# A minibinder against a phage gp6-like head-tail connector protein

The surface covered by this 94-residue minibinder was a mostly helical face of a phage gp6-like head-tail connector protein from Hyphomicrobiales. It offered leucines, alanines and a phenylalanine, with histidines and other polar side chains among them.

Target sequence: MTMPVTVAEAKMHLRVEDDLEDAYITGLIETATDYVESVGVASATPVAPAVRHAVLLLVAHFYENRSAAGEQPSNAIAFGVNALLAPHREATL

Starting binder sequence: SNSLNMSPEELKRAEEFAEVNAEKLSKETGMDKKLLKETFVEAQEMMSTVEQYDELIDSVKDLLKDPNLSEDVRKFLEAILEVGIVLRKAVAAQ

Modelled complex:
Amino acid sequence: MTMPVTVAEAKMHLRVEDDLEDAYITGLIETATDYVESVGVASATPVAPAVRHAVLLLVAHFYENRSAAGEQPSNAIAFGVNALLAPHREATL
Amino acid sequence: SNSLNMSPEELKRAEEFAEVNAEKLSKETGMDKKLLKETFVEAQEMMSTVEQYDELIDSVKDLLKDPNLSEDVRKFLEAILEVGIVLRKAVAAQ
């Protein structure tokens, strides 16, 4: 497993109905997944629901704040991600 | 400018606020008080403005619209939401 969220799932969360931005949204999912892995969550199958929702938080943030779409989310979003992921972090990281 | 750099007095007030409000929320919801206290402290270390708390609250509300949330994730998101709402009110009153 490398992509915890599909483009279709992300579009439903974003309330995007057309396919015009599918490549852009895919890139956001990749960026969000990299961030989640960087904070110590192993890529495991099956993907925990909390991990899926952390990725969705990040994708929505970057989608609405395209100039901020980089490696660092806002503190509000980072807090939400940290809270969701706390039970799923690897102990040795 | 330094929402992550709390003075000793600010940190002490944040911890006192967290202790009181985690106790109240734990009694109301049955959620673990230690987890809630840690959540209240971390939120205050990362966010200090109404705008930041609004961003968190709005994002969590959007996640809660998913009808396929597991019960455990839903309860956790609701806890995060309540922490955010309590802190937003406190910051707005300052």
């Amino acid at each position: 497993m490398t992509m915890p969220v599909t483009v279709a799932e992300a579009k439903m969360h974003l309330r995007v109905e057309d396919d015009l931005e599918d490549a852009y949204i895919t890139g956001l999912i990749e960026t969000a997944t990299d961030y989640v892995e960087s904070v110590g969550v192993a890529s495991a199958t099956p993907v925990a629901p909390a991990v899926r929702h952390a990725v969705l938080l990040l994708v929505a943030h970057f989608y609405e704040n395209r100039s901020a779409a980089g490696e660092q989310p806002s503190n509000a979003i980072a807090f939400g991600v940290n809270a969701l992921l706390a039970p799923h972090r690897e102990a040795t990281l | 400018s330094n929402s992550l750099n709390m003075s000793p007095e600010e940190l002490k007030r944040a911890e006192e606020f967290a202790e009181v409000n985690a106790e109240k929320l734990s009694k109301e919801t049955g959620m673990d008080k230690k987890l809630l206290k840690e959540t209240f402290v971390e939120a205050q270390e990362m966010m200090s403005t109404v705008e930041q708390y609004d961003e968190l609250i709005d994002s969590v509300k959007d996640l809660l619209k998913d009808p396929n949330l597991s019960e455990d994730v839903r309860k956790f998101l609701e806890a995060i939401l309540e922490v955010g709402i309590v802190l937003r009110k406190a910051v707005a009153a300052q």

In the starting design, binder helix 2 lay against target F79, helix 3 ran from target A76 and I77 across to L57, and helix 4 covered target P49, A50, A83 and L84. The structures and the effect of every change were computed by a prediction model, not measured. Each design was made from the best one so far, called the parent, and compared with it.

## Helices 2 and 3 against target L57 and F79

The D58K/S59G variant was predicted to bind the target far more tightly than the starting design. Both positions sat in binder helix 3. D58 had made no consistent contact, whereas K58 formed a salt bridge with target E64. S59 had grazed target L57 and I77, and glycine kept only the light contact with L57. Better charge pairing and a closer approach of the helix were both plausible explanations, but neither change was tested alone. This design became the parent.

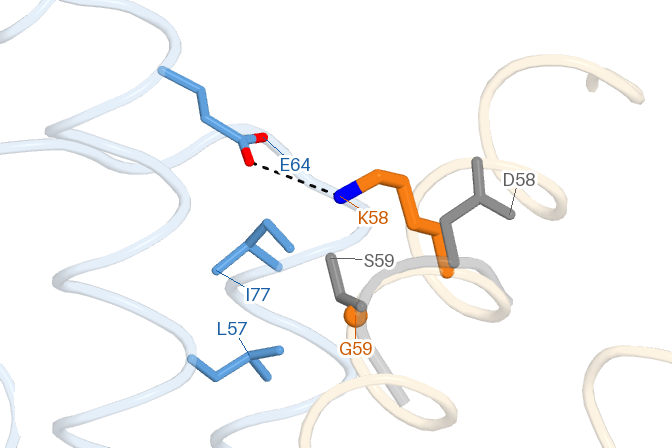
D58K/S59G with target L57, E64 and I77; in the close-ups, old side chains are gray, new ones orange and target residues blue. In every panel, a dashed line is a polar contact in that particular model; some don't hold up in repeat predictions, and the text doesn't count them.

Introduced into this parent, D62N/L63Y was a major setback for predicted binding. Near the end of helix 3, binder L63 had nestled against target H13, H53 and L57, while D62 only brushed H13. The variant could not be placed reliably on the target. I suspected that tyrosine was too bulky for the leucine's site, though a contribution from D62N could not be excluded. Neither change was kept.

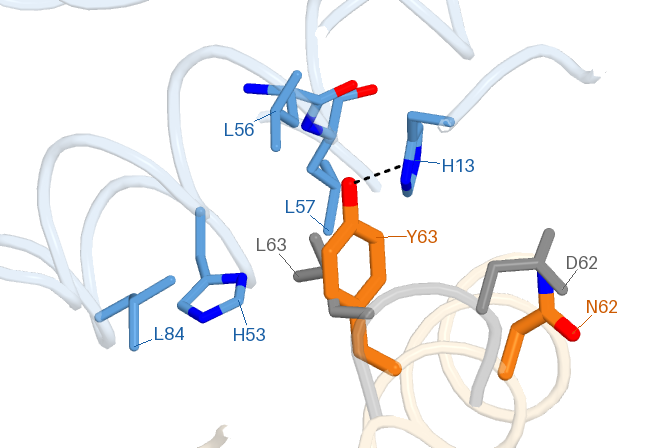
D62N/L63Y with target H13, H53, L56, L57 and L84.

Applied to the parent, A43V strongly disfavored binding in the model and was dropped. Binder A43, in helix 2, had rested its methyl group against target F79, and with valine no dependable arrangement of the complex emerged. Valine branches right beside the backbone, so it probably needed more room than the ring allowed.

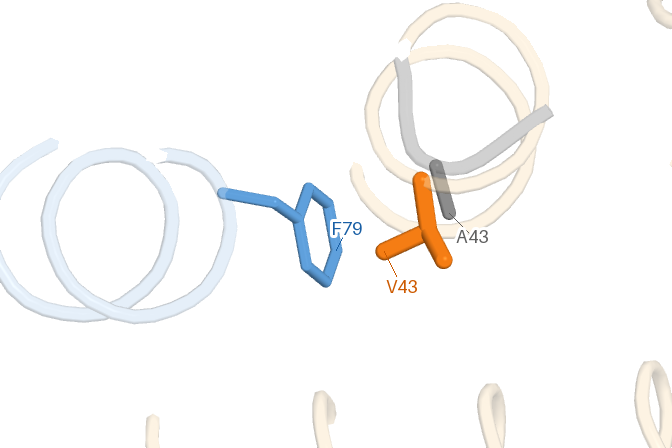
A43V laid onto the parent's pose, with target F79.

With M46N, the modelled complex seemed more loosely bound, and the parent stood. At the end of helix 2, binder M46 had lain against target A78 and F79 and made a backbone hydrogen bond to target N75. Asparagine retained only F79. Binder T39 also lost F79, and binder E42 lost its packing and hydrogen bond with target N82, although binder V73 gained target A50. A short amide was apparently a poor substitute for methionine's long nonpolar chain.

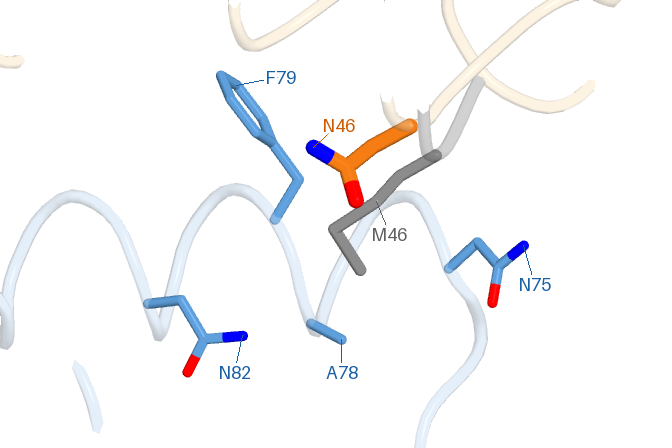
M46N with target N75, A78, F79 and N82.

The complex with the A43L variant was predicted to be far weaker than the parent's, and the change was discarded. As with valine, alanine's contact with target F79 gave way to a binder whose position was uncertain. Leucine suits helices well and branches farther from the backbone, which pointed to size as the shared problem.

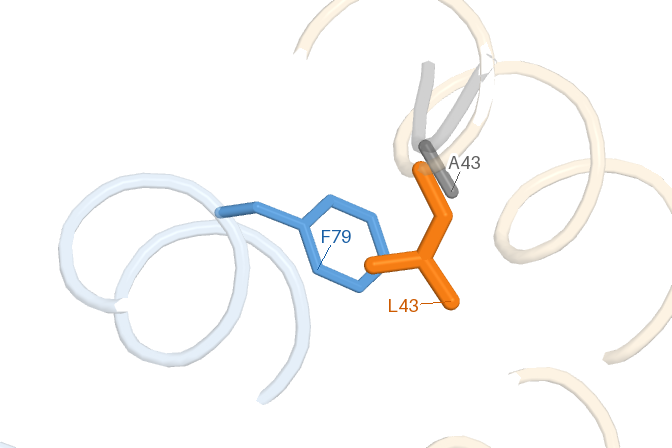
A43L laid onto the parent's pose, beside target F79.

## The N-terminal loop, helix 4 and the end of helix 3

Introduced into the binder's N-terminal loop, N2L was about neutral for predicted binding and was not kept. The asparagine had only skimmed target N75, and leucine found no lasting partner. Little was lost, and the added hydrophobic surface seemed to go unused.

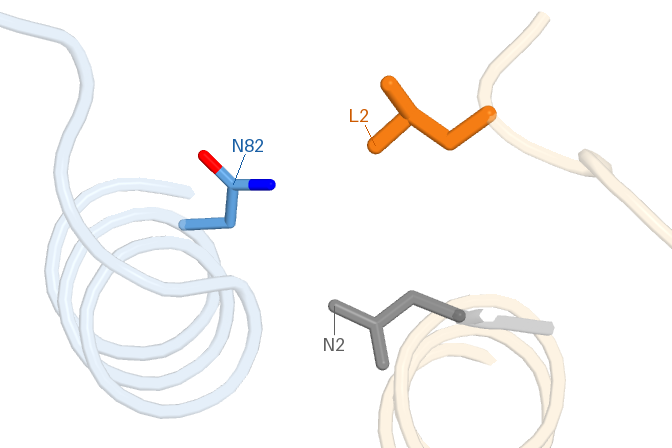
N2L with target N82, the parent laid onto the new pose.

Applied to the parent, F76R favored binding in the prediction. In helix 4, binder F76 had covered target A83, L84 and P87, and arginine kept L84 and P87. Elsewhere, binder V73 gained contact with target A50, while binder E42 stopped packing against target N82. Arginine can lay its aliphatic stem on a nonpolar surface and leave its charge in water, which may explain why it fitted, but the contacts did not clearly explain the gain. F76R joined D58K/S59G in the parent.

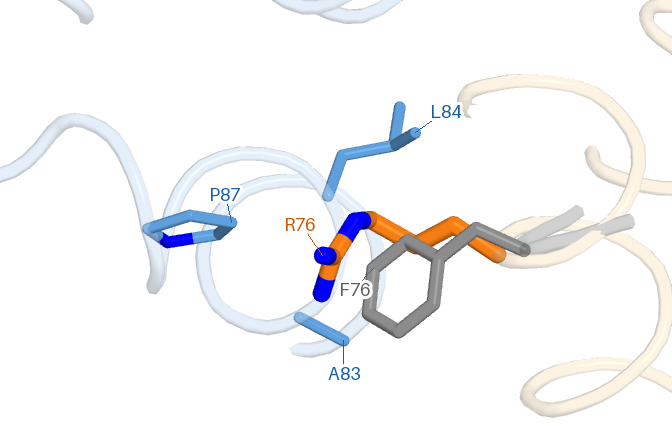
F76R with target A83, L84 and P87.

With L63Q, the computed complex seemed more loosely held. Glutamine at this helix 3 position stayed against target L57 and hydrogen-bonded to target H53, but gave up the leucine's packing against H13 and H53. Binder E55 also lost its hydrogen bond to target H61. The new polar contact apparently did not repay the loss of a snug nonpolar fit, and leucine stayed.

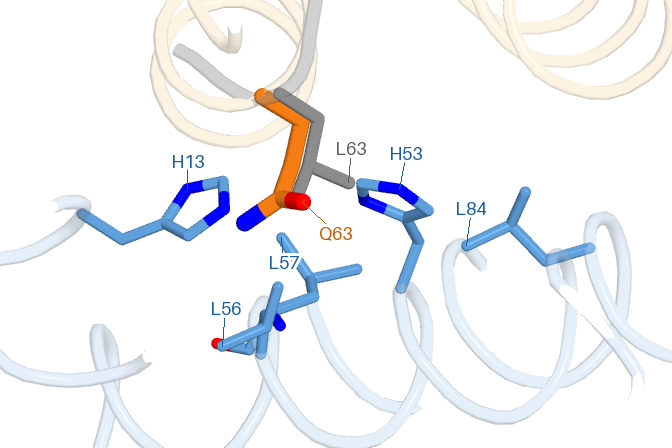
L63Q with target H13, H53, L56, L57 and L84.

The D62S/S70A variant was expected to bind about as tightly as the parent. Serine at binder position 62 remained at the fringe of target H13, as aspartate had been. In the loop before helix 4, A70 settled against target P49, which S70 had only grazed. That small nonpolar contact brought no evident benefit to the pair, and neither change was carried forward.

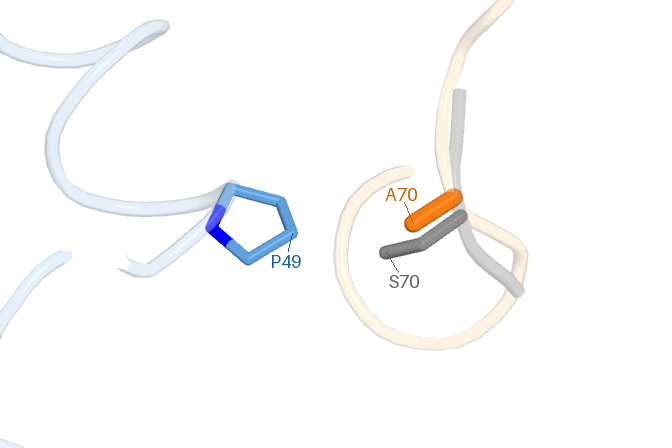
S70A with target P49.

## The target face from L57 to A83 and L84

Introduced into helix 4, I80Y was a setback for predicted binding and was dropped. Binder I80 had sat against target A83 and L84. Tyrosine preserved those contacts and added a hydrogen bond to the backbone of A83, as did binder R76. The contacts alone did not explain the decline, although fitting a large ring or partly burying its hydroxyl may have carried a cost.

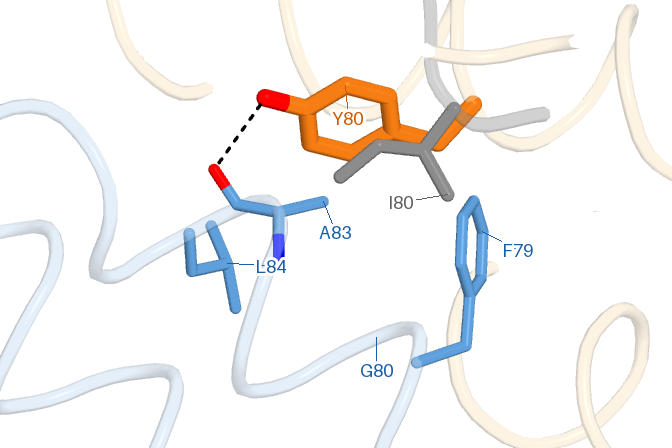
I80Y with target F79, G80, A83 and L84.

Applied to the same parent, I80R heavily disfavored modelled binding. Arginine kept target A83, left L84 and reached F79, hydrogen-bonding to the backbone of F79 and to target N82. Meanwhile, binder E42 and E55 lost their respective hydrogen bonds to target N82 and H61, and binder M46 lost target A78. The long, charged side chain seemed to make its contacts at the expense of the wider interface. Together with the tyrosine result, this suggested a site for a compact nonpolar residue, and isoleucine remained.

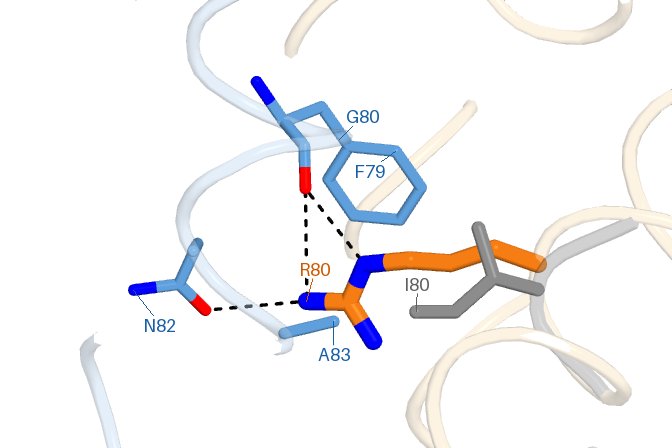
I80R with target F79, G80, N82 and A83, the parent laid onto the new pose.

With G59M, the predicted complex seemed much more loosely bound, so the parent was unchanged. Binder G59 had made only a glancing contact with target L57. Methionine pressed against target L57 and I77, but binder L63, a turn farther along helix 3, lost target H53. I read this as a side chain acting as a wedge, making contacts locally while holding the helix away from the target.

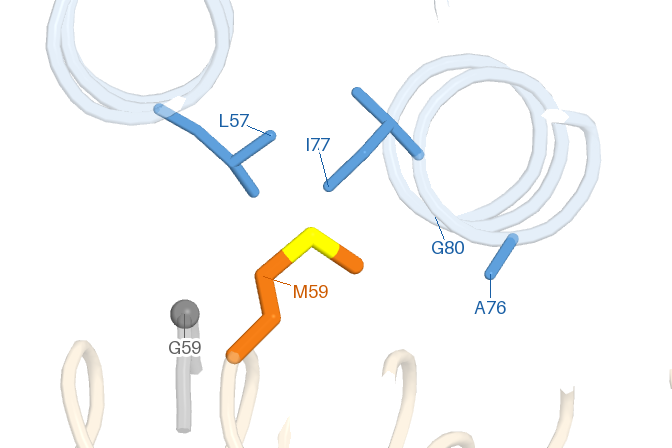
G59M with target L57, A76, I77 and G80.

The T39L variant was predicted to form a tighter complex than the parent. In helix 2, binder T39 had leaned on target F79, whereas leucine reached target A83 instead. Binder R76 gained a hydrogen bond to the backbone of A83, while binder E42 lost its hydrogen bond to target N82 and binder I80 lost target L84. Leucine is more hydrophobic than threonine and a better helix former, and either property could have outweighed those losses. The parent now carried T39L/D58K/S59G/F76R.

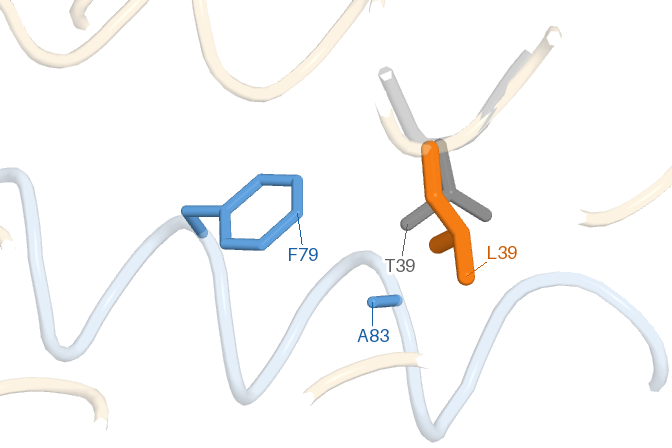
T39L with target F79 and A83.

## Helix 1 and the target-facing helices

Introduced into helix 1, R13K was an essentially neutral change for computed binding and was not retained. Neither arginine nor lysine made sustained contact with the target. The result was consistent with a swap that preserved charge and lay away from the interface.

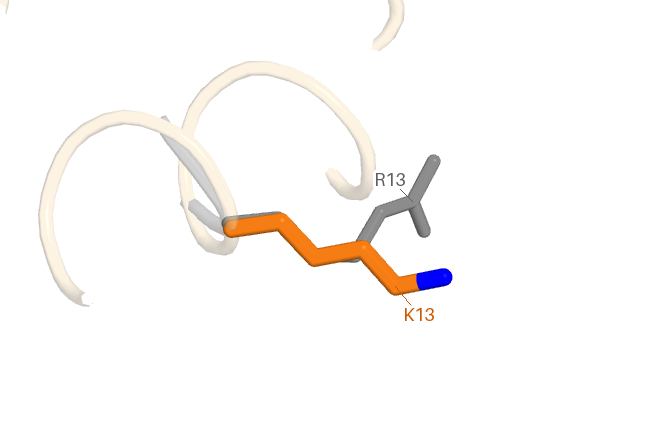
R13K, with no target residue near enough to be drawn.

Applied to the parent, E23S/L63Q disfavored predicted binding and was set aside. Binder position 23, in helix 1, had no regular target partner before or after. Binder L63 had by now been touching target H13, H53, L56 and L57. Glutamine hydrogen-bonded to both histidines but packed only against L57, and elsewhere binder L39 picked up target F79. Because L63Q alone had been unfavorable in an earlier parent, it was the likelier cause here.

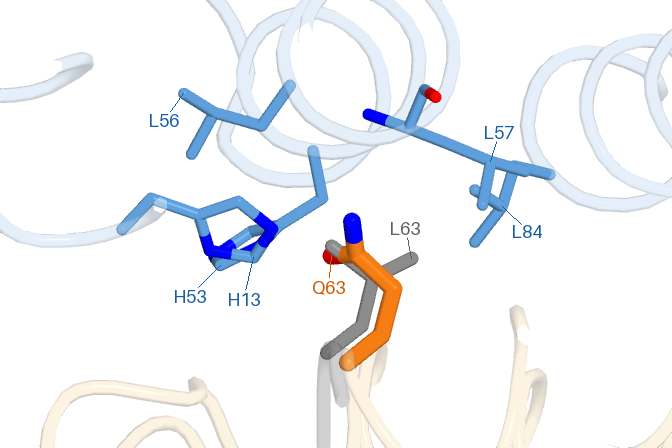
L63Q among target H13, H53, L56, L57 and L84.

With L56D, the modelled complex seemed far more loosely bound, and the change was rejected. The binder's own L56, in helix 3, had joined the helix 2 residues around target F79. The aspartate variant had no trustworthy placement, so its contacts could not be read. Burying a carboxylate beside a phenyl ring would cost it its water and offer no countercharge, which was the probable difficulty.

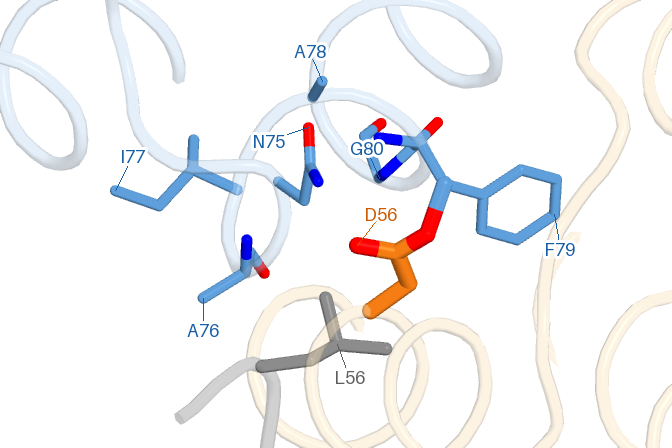
Binder L56D with target N75, A76, I77, A78, F79 and G80.

The G59Y variant was predicted to bind far less tightly than the parent. Where binder G59 had just reached target L57, tyrosine spread across target L57, A60, H61, E64 and I77 and hydrogen-bonded to E64. Those additions did not themselves explain the loss. As with methionine, the simplest inference was that helix 3 needed to lie too close to the target for a large side chain here. Glycine was kept.

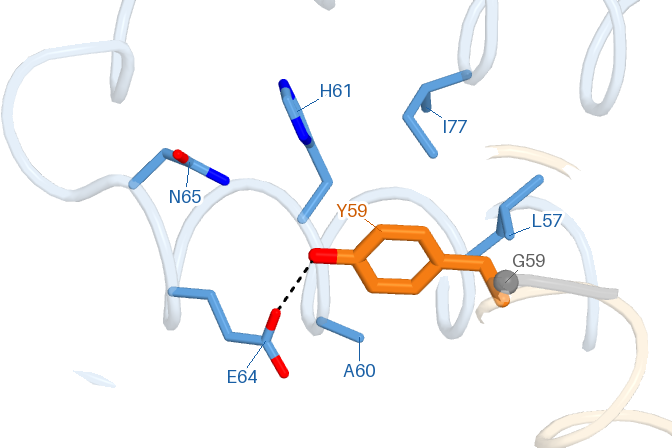
G59Y with target L57, A60, H61, E64, N65 and I77.

Introduced together, A43I/R76M was a severe setback for predicted binding, and neither change was adopted. Binder A43 had touched target F79, while binder R76 had lain along target L84 and P87 and hydrogen-bonded to the backbone of A83. The variant's position on the target could not be established. The valine and leucine results made A43I the main suspect, but R76M was never tested alone.

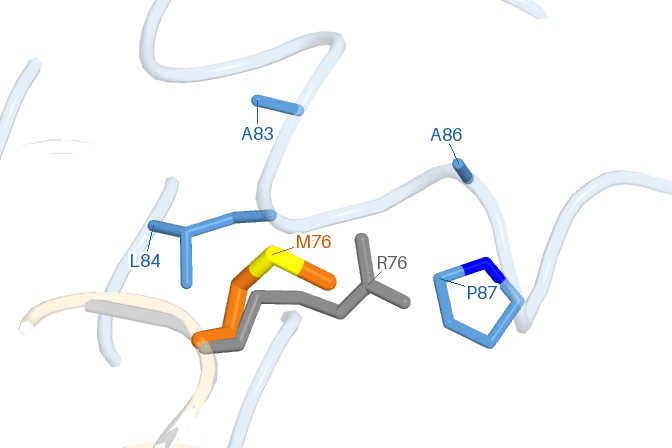
R76M with target A83, L84, A86 and P87, the variant laid onto the parent's pose.

## The interface as a whole

The highest-ranked design in the series carried T39L/D58K/S59G/F76R. It was predicted to bind far better than the starting design, and its interface was modelled with confidence.

Final binder sequence: SNSLNMSPEELKRAEEFAEVNAEKLSKETGMDKKLLKELFVEAQEMMSTVEQYDELIKGVKDLLKDPNLSEDVRKRLEAILEVGIVLRKAVAAQ

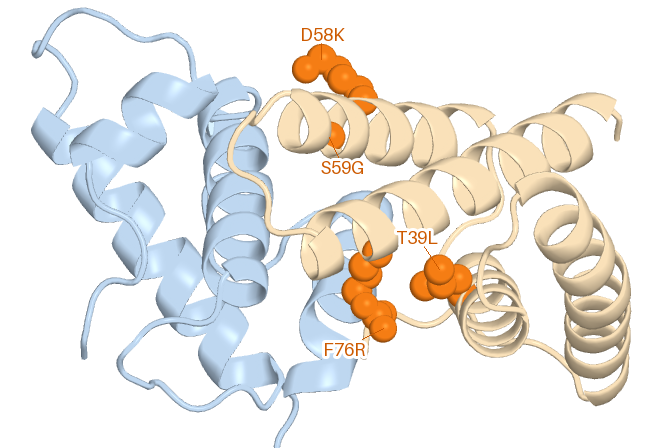
The whole final complex, with the target pale blue, the binder pale orange and the side chains that differ from the start as orange spheres.

The predictions favored a nonpolar cradle around target F79, built from binder A43, M46, M47 and L56, with E42 alongside. Alanine was preferred to larger residues at 43, methionine to asparagine at 46, and leucine to aspartate at 56. A second anchor was binder L63 against target H13, H53, L56 and L57, where leucine's packing did better than glutamine's hydrogen bonds. Between these sites, binder E55 hydrogen-bonded to target H61 and S74, although it, like E42 and M47, was never varied.

On helix 3, the predictions favored lysine at 58, within reach of target E64, together with glycine at 59. The salt bridge seen when that pair was introduced was not among the final design's contacts, so its importance remained uncertain. Over target A83, L84 and P87, they favored binder leucine at 39, arginine at 76 and a compact isoleucine at 80. The changes at binder positions 2 and 13, and the D62S/S70A pair, made little difference.

By these predictions, the things to avoid were bulk at binder positions 43, 59 and 80, and probably 63, and polar or charged replacements at 46, 56 and 63. Several variants gained hydrogen bonds or packing and still lost predicted affinity, which suggested that this target rewarded side chains sized to the available space more than it rewarded extra contacts.